Antibody variants against a soybean CBF/NF-Y histone-domain protein

The target is the transcription factor CBF/NF-Y/archaeal histone domain-containing protein from Glycine subgen. Soja.

Target sequence: MLPQEQDRFLPIVNVSHIMKKVMPANAKILKYFINFITGEASNKCQREKRKTINGDDLLWVMTTLGFEDYVEPLKGYL

Starting antibody Fv, numbered sequentially along VH and along VL: VH: QVQLQESGPGLVEPSGTLSLTCAVSGGSINLFTYLTWVRQTPGTGLEWIGEIFNLEKTDYNPSLKSRVTISVDKSKNQFSLKLSSVIAADTAAYYCARLDLRSRFKEYWGQGTLVTVSS VL: DIQMTQSPSSLSASVGDRVSITCRASQNIDDYLNWYQQKPGKAPKLLINAASNLQSGVPSRVSGSGSGTDFTLTISSLQSEDFATYYCQQVYSDSYTFGQGTKVEIK

The two are predicted to dock like this:
């Protein structure tokens, strides 16, 4: 029996909604940033032989790529 | 702590080129920095001119696109605006602005500089 | 090209008044709407992003609402520092557009 993946799954719509709360971005910037961070999270997930990204993958990307100011606000939504 | 200051000639002859520089202090220009030019006249209000991101990716207002170039000089921590073939309607206050995706998203503006296109 | 229309173009009010400024987009922009304040001789200052998100340091008497095409900026009890020109801006499309502005003057 697989772990319940929906508790850890972060669809791009949910990430977009969350990021809109924590950044004064326009639609173009938000789309770029979401694609960038989910791409990096997906790369991490793939190296770890997992199929879907989770909240820890997103927080890792933020910390590693210098977006540390987002970490605490994002934890409130994850 | 981030500060922006516009500089350049305040008077430009018709058909000439408007050329402005925005100096950034208290923060670097990096791959996650959005840099913007906006202008303002009493008659037309605020008008977005364009932006540069990732040091070289540009987007311009379609109405100005054929005459506009925005570029970055990373070594001087500056970015610039060139607007060619100027006319009287290009007389405006010109503002630069900065947003850095890493830096809590506070938007910083310069104080503006008036450029007059003389006839 | 998305047109942004503000109402009114100007208003006169007294300290303590509640004022509302509306902004209408020519098409759906979801909540990708900013509000700016500008005082004479100064750069615009961002007050609100995403229609309702108040920026840091902006007093709580300032609020924004709306989505889609109709948006409102409200100042619940006007103070002397609130006399300024206010602009909405759509940031939904790749080419950002501002409303024409609303001047709030002392009565």
């Amino acid at each position: 029996m697989l772990p319940q993946e929906q508790d850890r799954f972060l669809p791009i719509v949910n990430v977009s909604h969350i990021m809109k709360k924590v950044m004064p971005a326009n639609a173009k910037i938000l789309k770029y940033f979401i694609n960038f961070i989910t791409g990096e999270a997906s790369n991490k997930c793939q190296r770890e032989k997992r199929k879907t990204i989770n909240g820890d993958d997103l927080l890792w990307v933020m910390t590693t790529l210098g977006f540390e100011d987002y970490v605490e606000p994002l934890k409130g939504y994850l | 702590q981030v500060q922006l200051q516009e500089s350049g000639p305040g008077l430009v002859e018709p058909s000439g080129t408007l050329s402005l520089t925005c100096a950034v202090s208290g923060g670097s220009i990096n791959l996650f920095t959005y840099l913007t030019w906006v202008r303002q006249t009493p008659g037309t209000g605020l008008e977005w001119i364009g932006e540069i991101f990732n040091l070289e990716k540009t987007d311009y207002n379609p109405s100005l696109k054929s005459r506009v170039t925005i570029s970055v000089d990373k070594s001087k921590n500056q970015f610039s605006l060139k607007l060619s073939s100027v006319i009287a309607a290009d007389t405006a206050a010109y503002y630069c602005a900065r947003l850095d995706l890493r830096s809590r998203f506070k938007e910083y503006w310069g104080q503006g500089t008036l450029v007059t296109v003389s006839s | 090209d998305i047109q942004m229309t503000q109402s009114p173009s100007s208003l006169s009010a007294s300290v303590g008044d509640r004022v509302s400024i509306t902004c209408r987009a020519s098409q759906n922009i979801d909540d990708y709407l900013n509000w700016y304040q500008q005082k004479p001789g100064k750069a615009p200052k961002l007050l609100i992003n995403a229609a309702s998100n108040l920026q840091s340091g902006v007093p709580s008497r300032v609020s924004g609402s709306g989505s889609g095409t109709d948006f409102t900026l409200t100042i619940s009890s006007l103070q002397s520092e609130d006399f300024a020109t206010y602009y909405c801006q759509q940031v939904y499309s790749d080419s950002y557009t501002f409303g024409q502005g609303t001047k709030v003057e002392i009565k």

All structures and binding changes described here are computed predictions, and none has been confirmed by measurement.

Q: What happens when VL Y32Q and VL Y96S are made together?

A: The pair is predicted to weaken binding, so the starting design remains the baseline. VL Q32 stays against target N26 and A27 and hydrogen-bonds to the A27 backbone, but gives up the tyrosine's contacts with K20 and L30. VL S96 loses the packing and hydrogen bonds to target N26 and K28. The smaller side chains probably cover this stretch less well, though their effects cannot be separated.

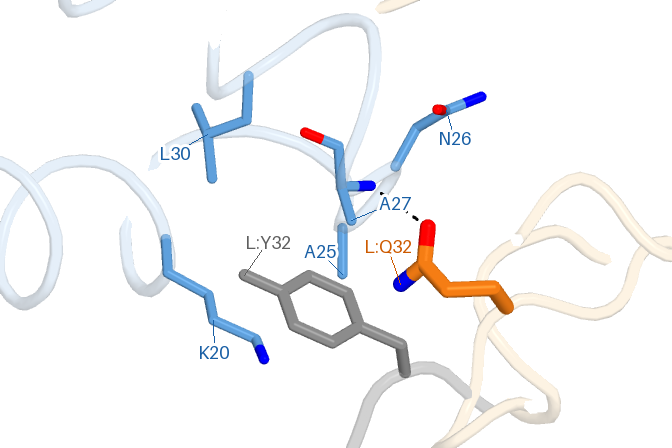
VL Y32Q is shown with target K20, A25, N26, A27 and L30, with the old side chain in gray, the new one in orange and the target's residues in blue. Throughout, dashed lines are the polar contacts of just the one model drawn; the discussion ignores those that don't recur across predictions.

Q: What does VH F32I do in CDR-H1?

A: Predicted affinity decreases sharply. Phenylalanine lies against target F36 and F67, whereas isoleucine keeps only F67. Both side chains are hydrophobic, so the site seems to need the reach and flat face of a ring.

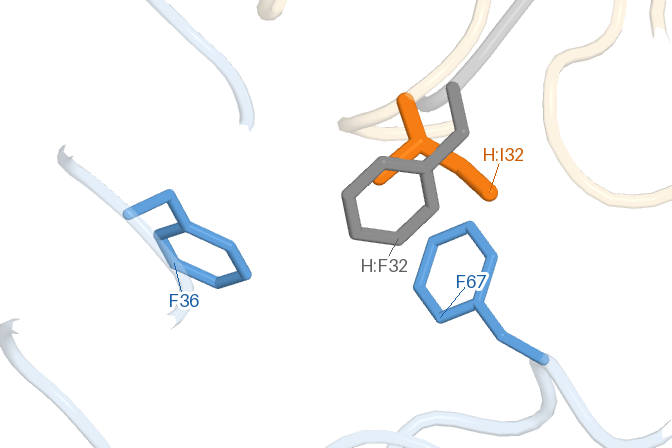
VH F32I is shown with target F36 and F67.

Q: How does VH Y34A fare in the same loop?

A: It is predicted to be harmless, but offers no gain and is not kept. Alanine only grazes target I29, where the tyrosine rested. VH F53 now reaches I29 and VH N54 hydrogen-bonds to target Y32, which may compensate.

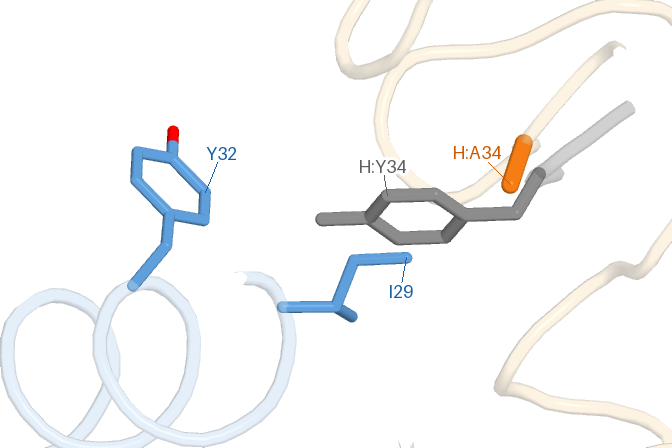
VH Y34A is shown with target I29 and Y32.

Q: What about VL Q55I in CDR-L2?

A: Predicted affinity is essentially unchanged, and the baseline stands. Glutamine only brushes target P24, and isoleucine makes no lasting contact, so there is apparently little to lose.

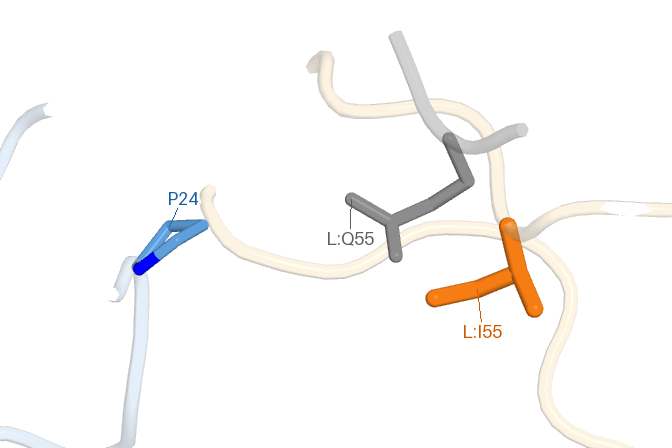
VL Q55I is shown with target P24.

Q: What follows from combining VH F32I with VH F105S?

A: This variant is far inferior by the score. VH I32 again misses target F36, and serine in CDR-H3 abandons the phenylalanine's contacts with target M23, P24 and Y70. Since F32I alone already carries a large predicted penalty, the serine's share is unclear.

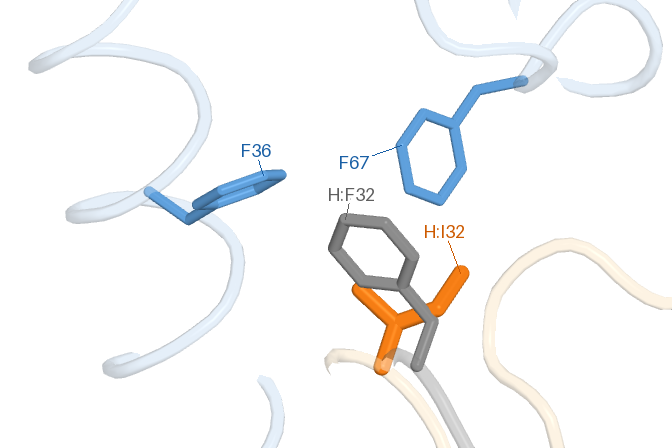
VH F32I is shown with target F36 and F67.

Q: What is the effect of VL D31S in CDR-L1?

A: The edit is predicted to boost binding and joins the baseline. The aspartate's salt bridge to target K20 disappears, and serine forms no persistent contact. Elsewhere, VH F53 meets target K28, VH K57 meets target Y32, and VH F105 gains A25 while losing Y70. These shifts do not clearly explain the gain, but the bridge appears dispensable, as solvent-exposed charge pairs often are.

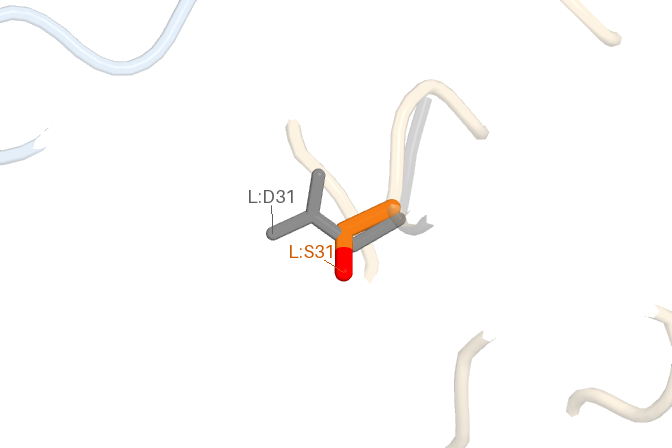
VL D31S is shown with the old binder laid onto the new pose and no target residue close enough to draw.

Q: How do VH Y34V and VL V91T perform together?

A: The pair is predicted to be neutral and is not carried forward. VH V34 preserves the contact with target I29. In CDR-L3, VL T91 keeps valine's packing against target N26 and its backbone hydrogen bond with A27, and adds a hydrogen bond to N26. That bond may merely repay the cost of taking a hydroxyl out of water.

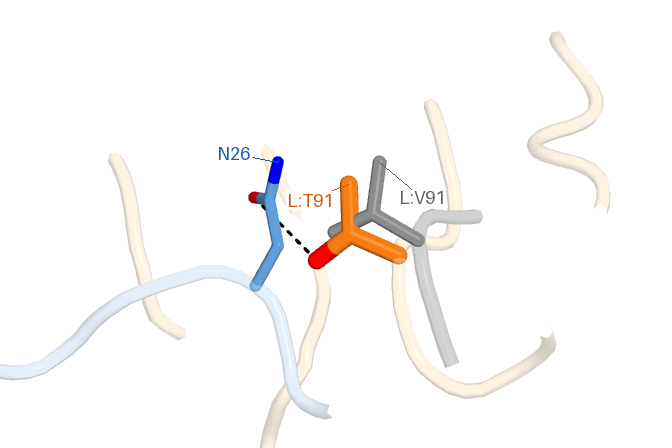
VL V91T is shown with target N26.

Q: And VH Y34V on its own?

A: Predicted affinity again holds level, leaving the baseline as it is. Valine touches target I29, VH F53 shifts from K28 to I29, and VH N54 engages target Y32. As with alanine, neighbors seem able to make up for the missing ring. The comparison also suggests that VL V91T contributes little.

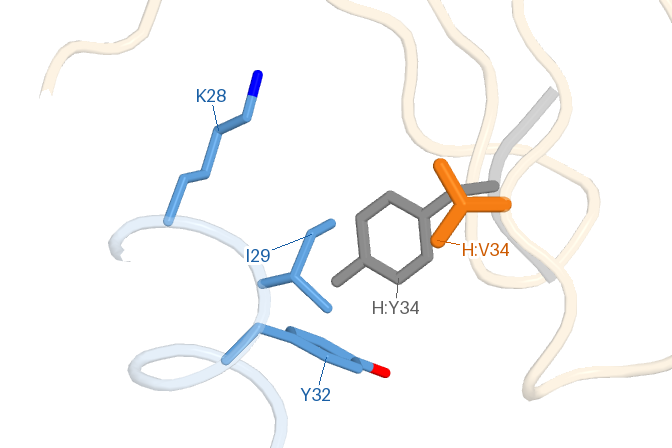
VH Y34V is shown with target K28, I29 and Y32.

Q: What does VL D94W do in CDR-L3?

A: It is predicted to be very harmful. The backbone of VL D94 hydrogen-bonds to target K28, while tryptophan finds no stable partner. The antibody sits differently on the target, VH E51 loses its salt bridge to K28, and VH F32 loses contacts it has in this baseline with target F33 and L65. A bulky ring in place of an acid probably disrupts the lysine's surroundings.

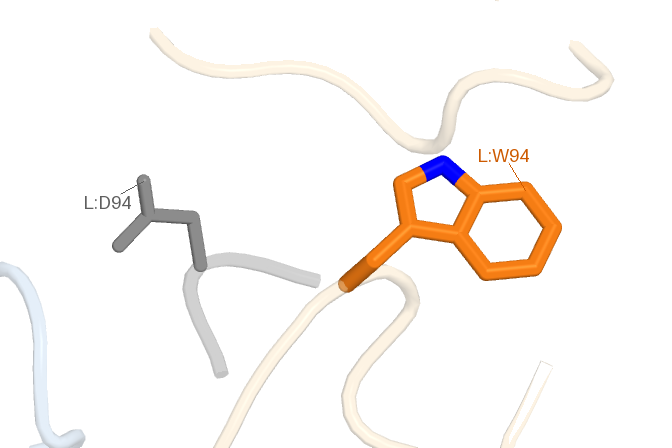
VL D94W is shown with the old binder laid onto the new pose and no target residue close enough to draw.

Q: How does VL Y32F compare with the baseline?

A: It is inferior by the score. Phenylalanine keeps the tyrosine's contacts with target A25, N26 and A27 and adds L30, so the contacts do not explain the loss. The hydroxyl may suit this partly polar surface, although no hydrogen bond from it is seen.

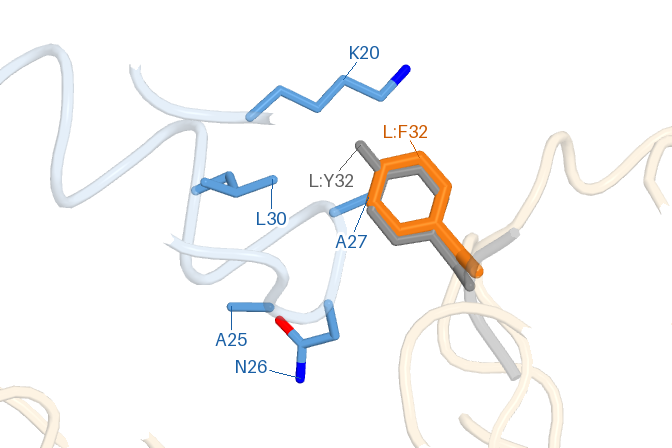
VL Y32F is shown with target K20, A25, N26, A27 and L30.

Q: What happens when VH Y34V is paired with VH F105L?

A: Predicted affinity increases, and both edits enter the baseline. VH V34 still touches target I29. VH F105 rests only on target A25 in the outgoing baseline, whereas leucine spans M23, P24 and A25. VL D30 also gains a salt bridge to target K20. Because Y34V alone is neutral, leucine is the likely source of the gain, perhaps fitting this loop better than a rigid ring.

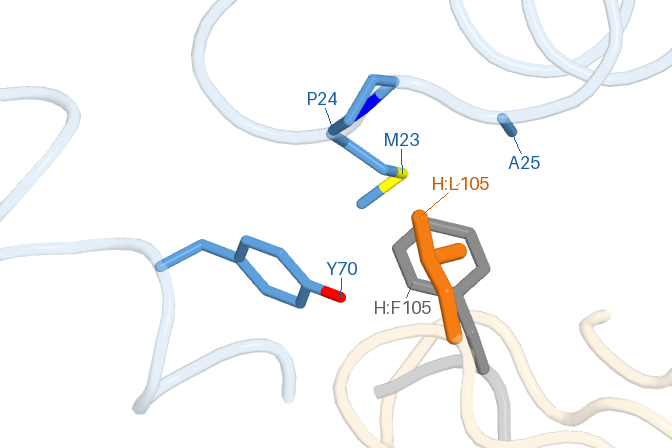
VH F105L is shown with target M23, P24, A25 and Y70.

Q: What is the result of VH F32Y?

A: The edit is predicted to diminish binding. Phenylalanine now nestles among target F33, F36, L65 and F67, but tyrosine retains only F67, and the salt bridge from VH E51 to target K28 is lost. A hydroxyl is probably hard to accommodate in this nonpolar cluster.

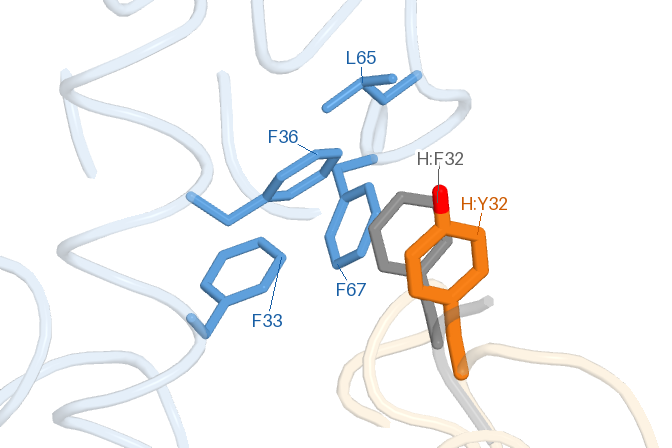
VH F32Y is shown with target F33, F36, L65 and F67.

Q: What about VH F32L together with VH L105I?

A: The combination is predicted to weaken binding greatly. VH L32 keeps target F33, F36 and F67 but loses L65. VH I105 leaves M23 and P24 and only skims A25, perhaps because it branches closer to the backbone. Both sites lose packing, so neither edit can be singled out here.

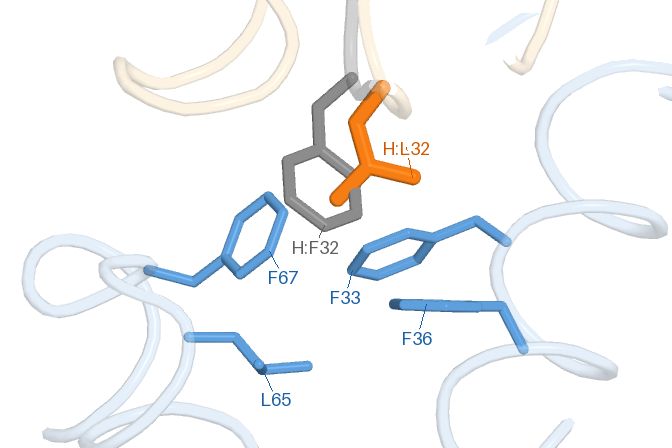
VH F32L is shown with target F33, F36, L65 and F67.

Q: How does VH D59Q fare in CDR-H2?

A: Predicted affinity decreases steeply. Aspartate lies against target K28 and forms a salt bridge with it, while neutral glutamine offers only a hydrogen bond. The bridge from VH E51 to K28 also disappears. This lysine appears to need a negatively charged partner.

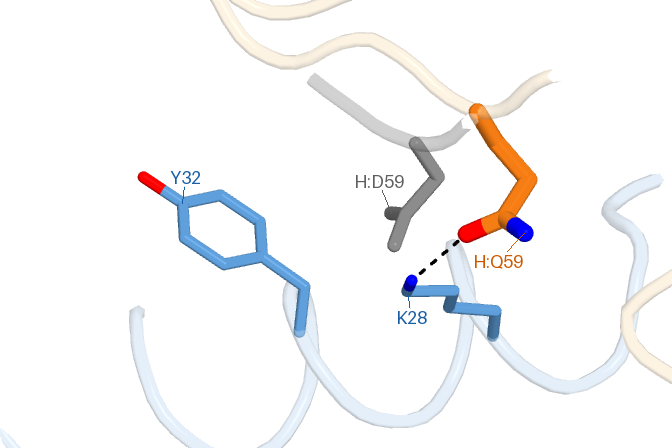
VH D59Q is shown with target K28 and Y32.

Q: What comes of VH E51D with VH D59S?

A: These edits are predicted to be strongly harmful. VH D51 keeps its charge but, being shorter, no longer reaches target K28, and VH S59 replaces a salt bridge with a hydrogen bond. VL D94 and VL Y96 also lose contact with K28. The individual costs are unknown, but the network around the lysine seems to depend on well-placed acids.

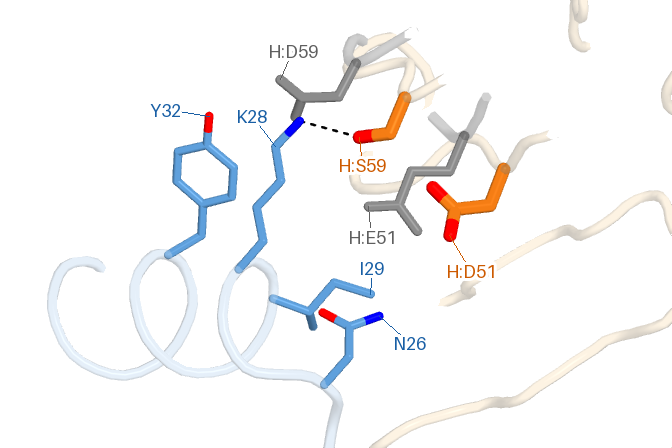
VH D59S and VH E51D are shown with target N26, K28, I29 and Y32.

Q: What does VH L105Y do?

A: It is predicted to diminish binding. Leucine covers target M23, P24 and A25, while tyrosine makes only glancing contact with P24. VH R104 also loses its hydrogen bond to the backbone of target D69. Like phenylalanine, this ring seems a poorer fit than leucine.

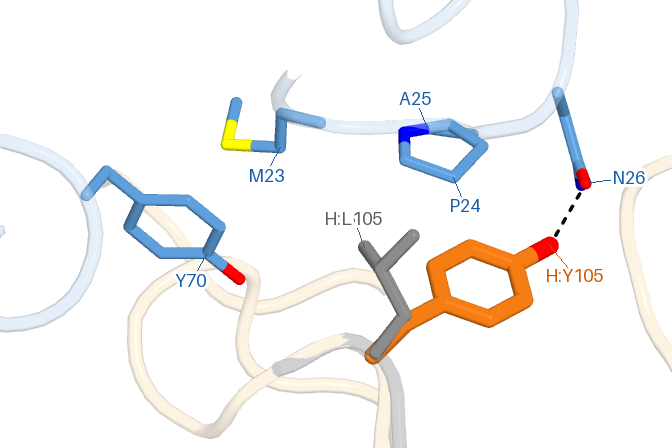
VH L105Y is shown with target M23, P24, A25, N26 and Y70.

Q: What is the effect of VL Q55R?

A: The edit is predicted to be helpful and becomes part of the baseline. Neither glutamine nor arginine holds a contact with the target, so the contacts give no explanation. Since isoleucine was neutral here, a longer-range effect of the positive charge is one possibility.

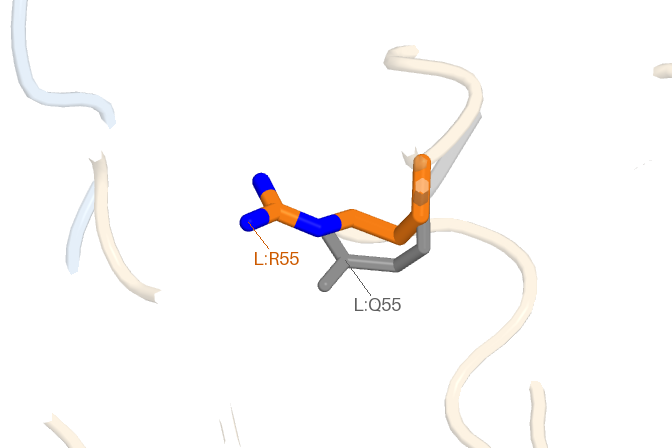
VL Q55R is shown with no target residue close enough to draw.

Q: How does VH F32L perform by itself?

A: It is far inferior by the score and is not kept. Leucine touches target F36 and F67 but lets go of F33 and L65. As with isoleucine, an aliphatic side chain apparently cannot fill the space the ring occupies.

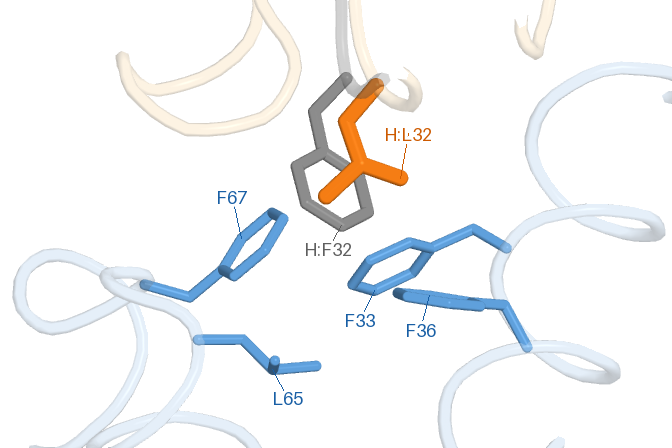
VH F32L is shown with target F33, F36, L65 and F67.

Q: Which design is best overall?

A: It is the baseline carrying VH Y34V, VH F105L, VL D31S and VL Q55R. It is predicted to bind far better than the starting design, and its interface is modelled with confidence.

Final sequence: VH: QVQLQESGPGLVEPSGTLSLTCAVSGGSINLFTVLTWVRQTPGTGLEWIGEIFNLEKTDYNPSLKSRVTISVDKSKNQFSLKLSSVIAADTAAYYCARLDLRSRLKEYWGQGTLVTVSS VL: DIQMTQSPSSLSASVGDRVSITCRASQNIDSYLNWYQQKPGKAPKLLINAASNLRSGVPSRVSGSGSGTDFTLTISSLQSEDFATYYCQQVYSDSYTFGQGTKVEIK

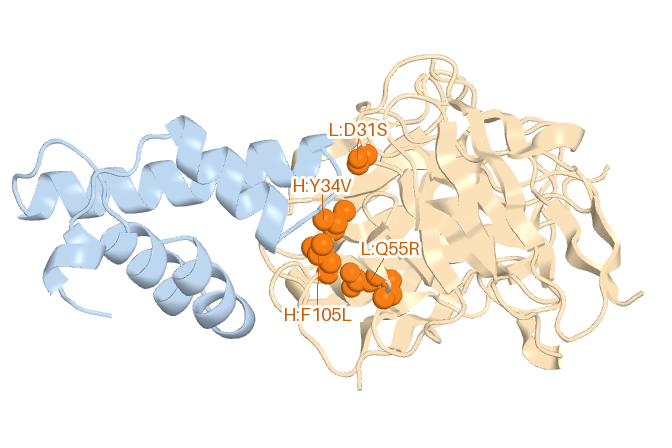
The whole final complex is shown with the target in pale blue, the binder in pale orange and the side chains that differ from the start as orange spheres.

Q: What does this target want from a binder?

A: The predictions favor phenylalanine at VH 32, set among target F33, F36, L65 and F67, and the acids VH E51 and VH D59 paired with target K28. They favor leucine at VH 105 against target M23, P24 and A25, tyrosine at VL 32 beside N26 and A27, and aspartate at VL 94 near K28. VL Y96 also contacts N26 and K28, though it is never edited alone. VH 34 tolerates small nonpolar residues, while serine at VL 31 and arginine at VL 55 are favored without direct contact.

The predictions argue against aliphatic or hydroxyl-bearing replacements at VH 32, tyrosine at VH 105, phenylalanine at VL 32, tryptophan at VL 94, and edits that break the salt bridges to target K28.